# Edits to an antibody Fv against a DUF1659 protein

The target is a DUF1659 domain-containing protein from Aneurinibacillus.

Target sequence (residues cited without a prefix): MSIVTAPESAQLVLVLQDGVDVKGNPRIKRRKLGPIRAAASSQEVYDTASAIASLQSLSFLRAEQVVQTQIEQG

Starting Fv (heavy chain HC and light chain LC, each numbered sequentially): VH: EVKLVESGGGLVQPGGSRKLSCAASGFTFSYSFMAWVRQAPGKGPEWVAFIVLDGVMIYYADTVTGRFTISRENAKNTLYLEMSSLRSEDTAMYYCARRGRGSGVGRAYDYWGQGTSVTVSS VL: DVVMTQTPLSLPVSLGDQASISCRSSQSVDESDDDSHLHWYLQKPGQSPKLLIYKISNRASGVPDRFSGSGSGTDFTLKISRVEAEDLGVYFCSQSDIVLTTFGGGTKLEIK

Every structure and every effect on binding described here is computed rather than measured.

(1) The first step makes HC R99→K and LC I98→L. The arginine only grazes target L55, while the isoleucine rests against target R31 and Q56. So edited, the Fv is predicted to bind more readily, and it becomes the incumbent, the design on which further edits are made. HC K99 has no lasting contact, but LC L98 adds I52 and L55 to the isoleucine's partners. Leucine's shape may suit this hydrophobic patch better, although the two edits cannot be separated.

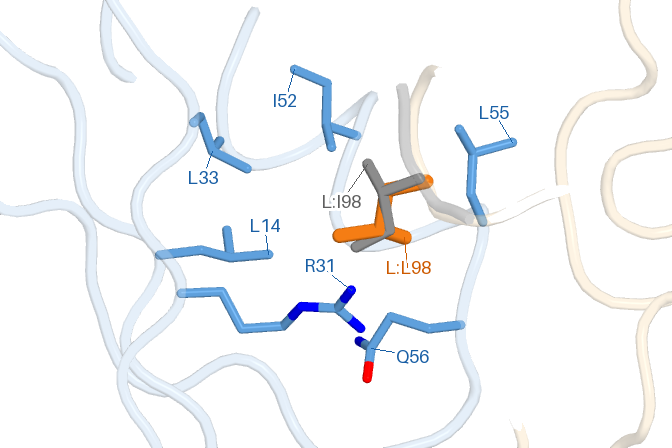
LC I98→L beside R31, I52, L55 and Q56, with the old side chain gray, the new one orange and target residues blue. These views use one predicted model apiece and draw its polar contacts as dashes; the discussion ignores those that don't recur across predictions.

(2) HC R101→T replaces a side chain lying against A51, and LC D33→H one that meets Q56 and hydrogen-bonds to S57. Predicted affinity is maintained, and the incumbent stays. The threonine merely brushes S54 and L55, while the histidine keeps a backbone bond to S57, hydrogen-bonds to D18 and contacts L58. Gains and losses may cancel.

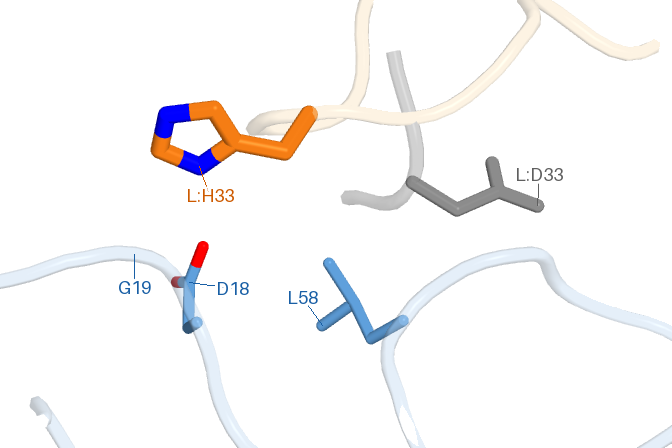
LC D33→H near D18 and L58, with the old binder laid onto the new pose.

(3) HC V56→P is paired with HC G106→F. The valine nestles among I36, A40, E44, V45 and T48, whereas the glycine skims L55. The pair disfavors binding in the model and is dropped. Proline retains the valine's backbone hydrogen bond with R37 but packs only against I36, and phenylalanine gains nothing. Poorer filling of the valine's pocket is the likely cost.

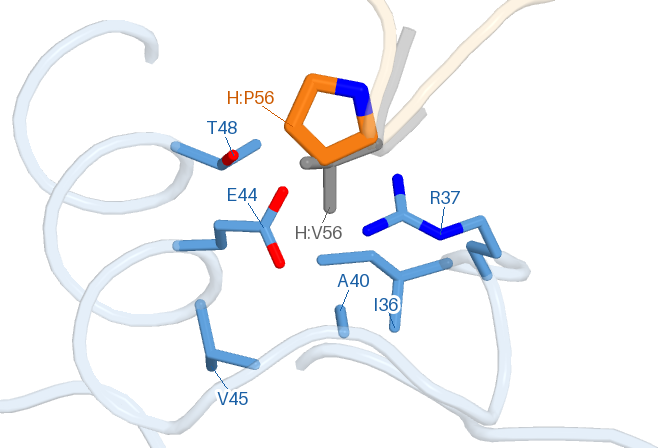
HC V56→P among I36, R37, A40, E44, V45 and T48.

(4) HC F33→W enlarges a ring covering A51, I52 and L55, and HC R101→Y alters another partner of A51. With both introduced, binding is expected to weaken greatly, and neither is kept. The complex cannot be modelled reliably, so crowding against the target helix is only a conjecture.

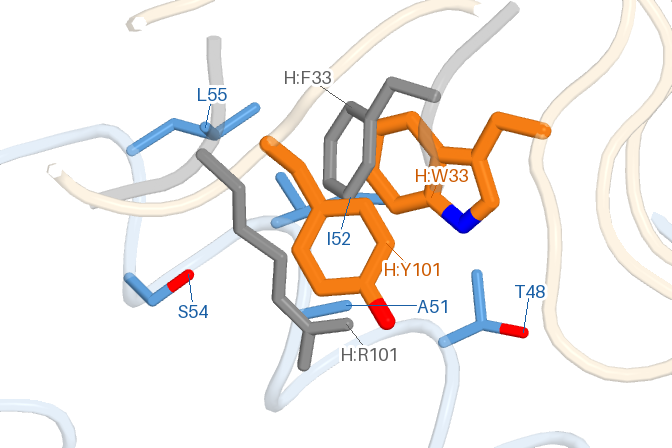
HC F33→W and HC R101→Y beside A51, I52 and L55.

(5) LC D33→P and LC L98→N change, respectively, a hydrogen-bonding partner of S57 and the leucine spanning R31, I52, L55 and Q56. The predicted outcome is a large loss of affinity, and the incumbent stands. No dependable structure emerges. A polar amide may suit the hydrophobic patch badly, though proline could also distort its loop.

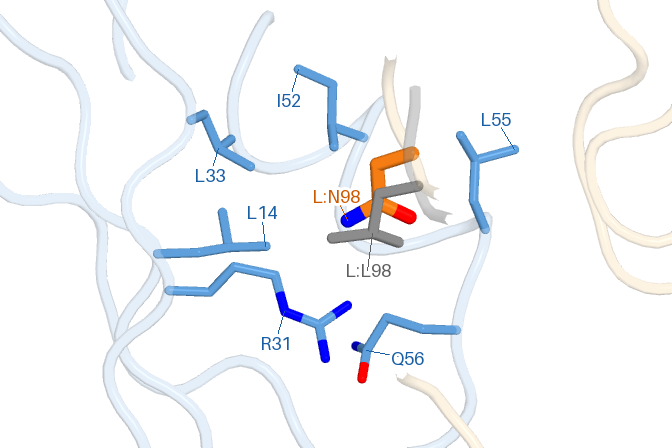
LC L98→N beside R31, I52, L55 and Q56.

(6) HC V52→A trims a contact with T48 and I52, and LC D30→E lengthens an acid salt-bridged to R31. This sequence is computed to bind about as tightly as the incumbent and is not adopted. Alanine hardly reaches T48 and LC E30 disengages, but neighbouring LC E31 takes over the salt bridge, which may compensate.

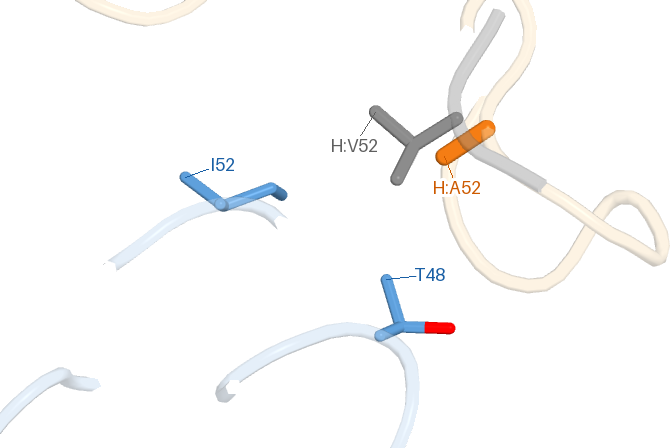
HC V52→A beside T48 and I52.

(7) HC S103→Q extends a residue at the fringe of S54, and LC D33→E extends the partner of Q56 and S57. The Fv is predicted to bind as before, so the incumbent remains. The glutamate loses steady contact while the glutamine settles against Q56 and S57, so one loop apparently substitutes for the other.

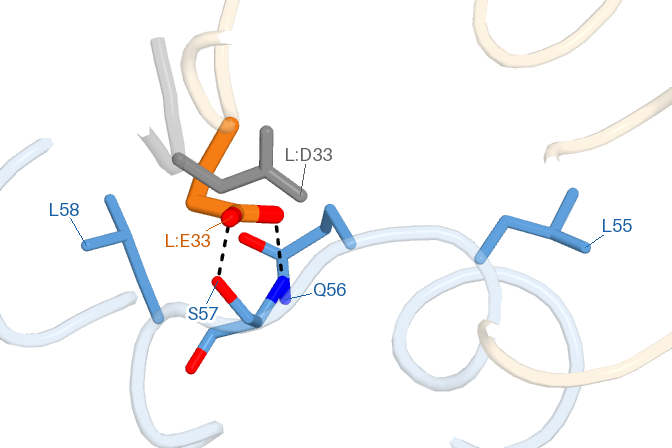
LC D33→E near Q56, S57 and L58.

(8) HC M57→L alone alters a residue touching L12, L33, G34 and T48. Predicted affinity increases over the incumbent, and the edit is carried forward. Leucine exchanges G34 for I36, and HC L53 picks up D47. A branched, less flexible side chain probably fits this largely nonpolar surface better.

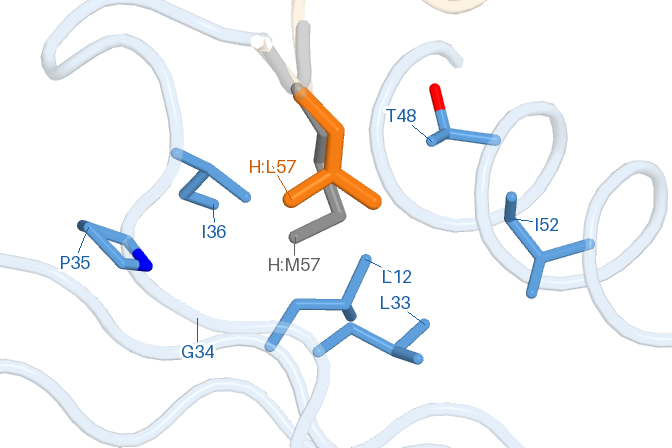
HC M57→L among L12, L33, G34, I36 and T48.

(9) HC D54→N neutralizes an acid close to E44, and HC Y59→V removes a ring that lies on L33 and hydrogen-bonds to its backbone. Together they favor binding in the model and join the incumbent. Both new residues touch the target only lightly. LC L98 and LC V99 now reach L33, while HC L57 trades L12 and T48 for G34. Relief of charge repulsion and repacking around L33 could each contribute.

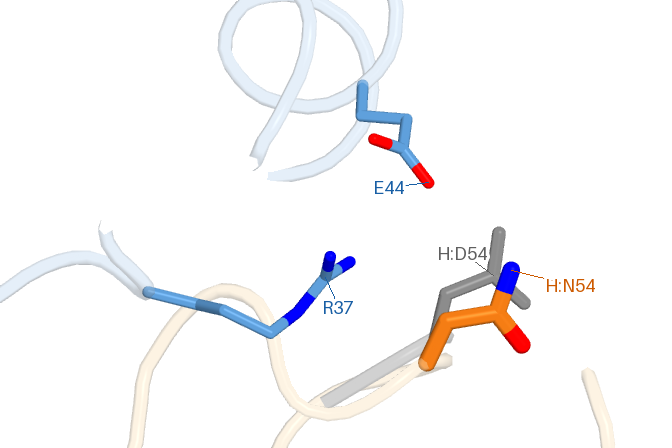
HC D54→N beside R37 and E44.

(10) HC G55→Q adds a side chain at the edge of R37, and LC D35→Y replaces an acid with no stable target contact. With these edits, binding is expected to stay about the same, and neither is retained. HC N54 gains a hydrogen bond to T48, but neither new side chain engages further, which may explain the indifference.

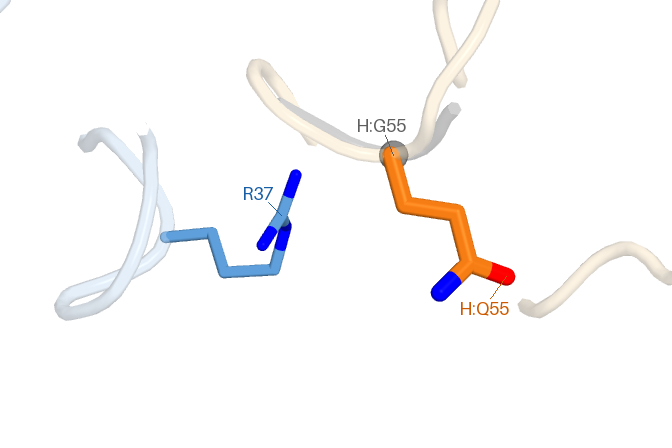
HC G55→Q beside R37.

(11) HC F33→R replaces the ring over A51, I52 and L55, and HC L53→G removes glancing contacts with D47, T48 and A51. The predicted outcome is essentially no change in affinity, leaving the incumbent in place. Arginine holds only L55, glycine makes no steady contact, and HC N54 bonds to T48. The contacts do not readily explain why the lost packing costs so little.

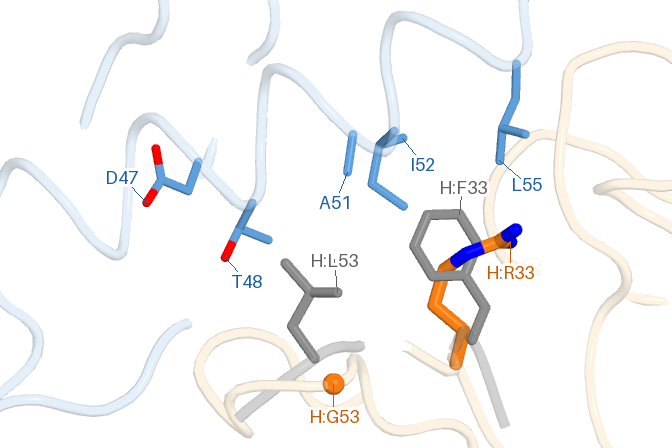
HC F33→R and HC L53→G near D47, T48, A51, I52 and L55.

(12) HC G55→E sits beside R37, and HC V56→Q replaces the valine held by A40, E44, V45 and T48. The sequence is computed to bind more loosely and is set aside. Glutamate scarcely engages R37. Glutamine keeps the R37 backbone bond and touches I36 and T48, but loses A40, E44 and V45. As with proline, a poor fit to the pocket seems likely.

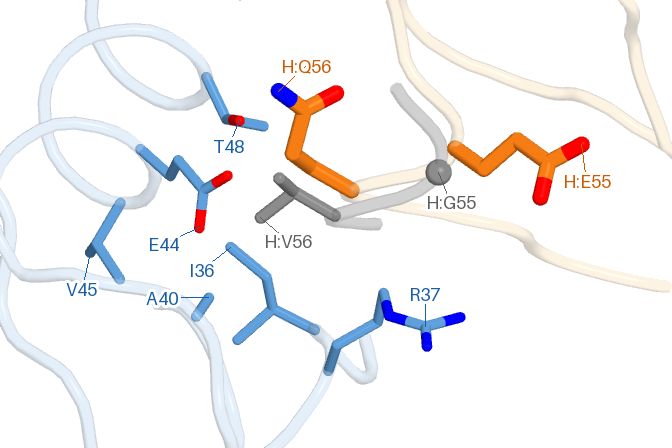
HC V56→Q and HC G55→E near I36, R37, A40, E44, V45 and T48.

(13) HC L57→T changes only the leucine lying on L33 and G34. The Fv is now predicted to bind less readily, so leucine stays. Threonine keeps G34 but loses L33, and a new hydrogen bond from HC N54 to E44 does not make up the difference. The side chain is probably too short and polar for this site.

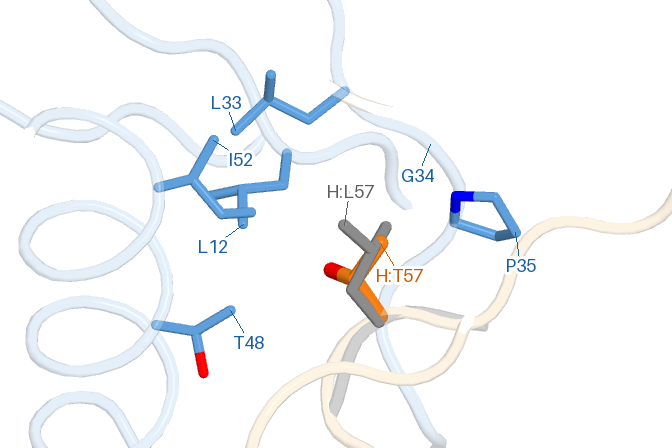
HC L57→T beside L33 and G34.

(14) HC V52→S shrinks the residue against T48 and I52, and LC D97→M removes an acid that grazes R31. Modelled affinity increases, giving a new incumbent. Serine only skims T48, and methionine finds no steady partner. Elsewhere, HC K99 and HC R101 close onto L55 and LC D33 forms a salt bridge with R31, while LC V99 leaves L33. The benefit therefore appears indirect, perhaps arising from a resettling of the loops.

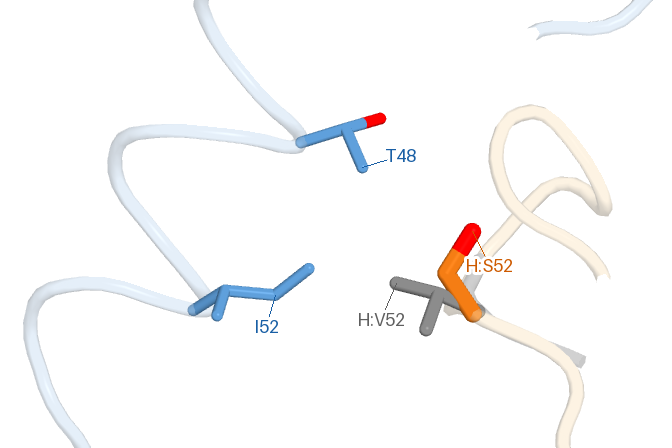
HC V52→S beside T48 and I52.

(15) HC I58→T alters a marginal contact with P35, and LC L98→G removes the side chain touching R31, L33, I52, L55 and Q56. The pair strongly disfavors predicted binding and is discarded. The Fv cannot be placed with confidence. Loss of the leucine, shared with step 5, is the likeliest cause, though neither step isolates it.

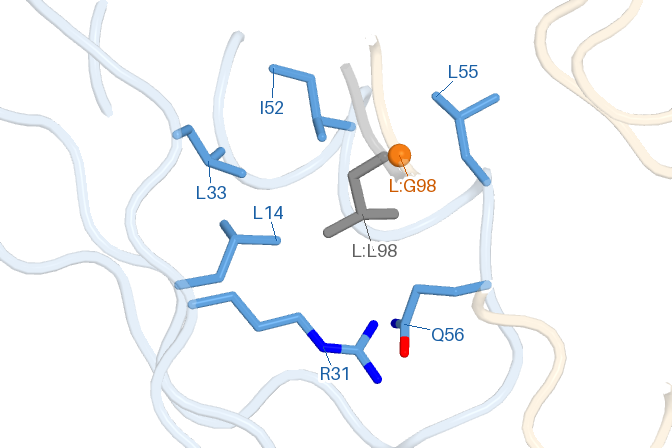
LC L98→G among R31, L33, I52, L55 and Q56.

(16) HC V59→Y restores tyrosine where valine brushes L33, G34 and P35, and HC R101→Q replaces the arginine on A51 and L55. With both introduced, binding is expected to weaken, and the incumbent holds. Tyrosine regains its bond to the L33 backbone, but glutamine disengages and the salt bridge from LC D33 to R31 disappears. Since HC R101 was replaceable in step 2, its loss may not be the whole explanation.

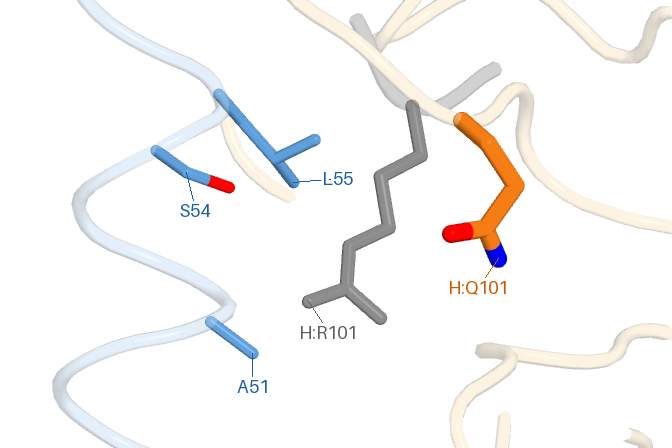
HC R101→Q near A51, S54 and L55.

(17) HC L57→I reshapes the contact with L33 and G34, and HC I58→M changes the residue bordering P35. The predicted outcome is about the same affinity, and the edits are not taken up. Isoleucine shifts to L12 and I36, methionine meets R37, and the HC G55 backbone also bonds to R37. One hydrophobic arrangement seems to replace a comparable one.

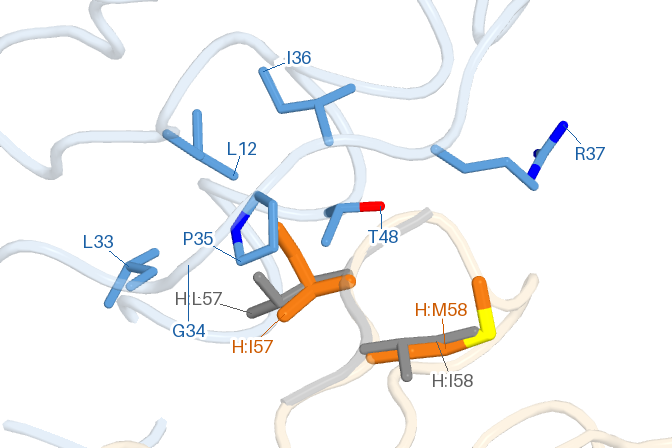
HC L57→I and HC I58→M near L12, L33, G34, I36 and R37.

The best design overall comes from step 14 and carries HC V52→S, HC D54→N, HC M57→L, HC Y59→V, HC R99→K, LC D97→M and LC I98→L. It is predicted to bind far better than the starting Fv, with moderate confidence in the modelled interface.

Final sequence: VH: EVKLVESGGGLVQPGGSRKLSCAASGFTFSYSFMAWVRQAPGKGPEWVAFISLNGVLIVYADTVTGRFTISRENAKNTLYLEMSSLRSEDTAMYYCARKGRGSGVGRAYDYWGQGTSVTVSS VL: DVVMTQTPLSLPVSLGDQASISCRSSQSVDESDDDSHLHWYLQKPGQSPKLLIYKISNRASGVPDRFSGSGSGTDFTLKISRVEAEDLGVYFCSQSMLVLTTFGGGTKLEIK

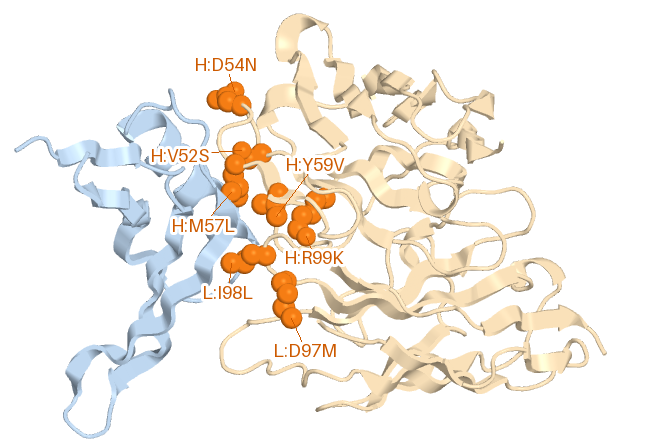
The final complex, with the target pale blue, the binder pale orange and side chains that differ from the start as orange spheres.

Against this target, the predictions favor three aliphatic anchors. Leucine at LC 98 spans L33, I52 and L55. Valine at HC 56 fits among A40, E44, V45 and T48 while its backbone pairs with R37. Leucine, or perhaps isoleucine, at HC 57 covers the surface around L33 and I36, and this is the only position tested by single edits.

Around these anchors, the favored design surrounds L55 with HC F33, HC K99, HC R101 and HC R107. It also matches the target's charges, with LC D33 and LC D35 facing the basic patch of K29 and R31, and a neutral residue at HC 54 near E44. Small side chains suffice at HC 52, and the tyrosine at HC 59 appears dispensable.

The predictions argue against asparagine or glycine at LC 98, proline or glutamine at HC 56, threonine at HC 57, and tryptophan at HC 33 combined with tyrosine at HC 101. An added hydrogen bond often brings no predicted gain, so well-fitted nonpolar side chains at the anchors come first.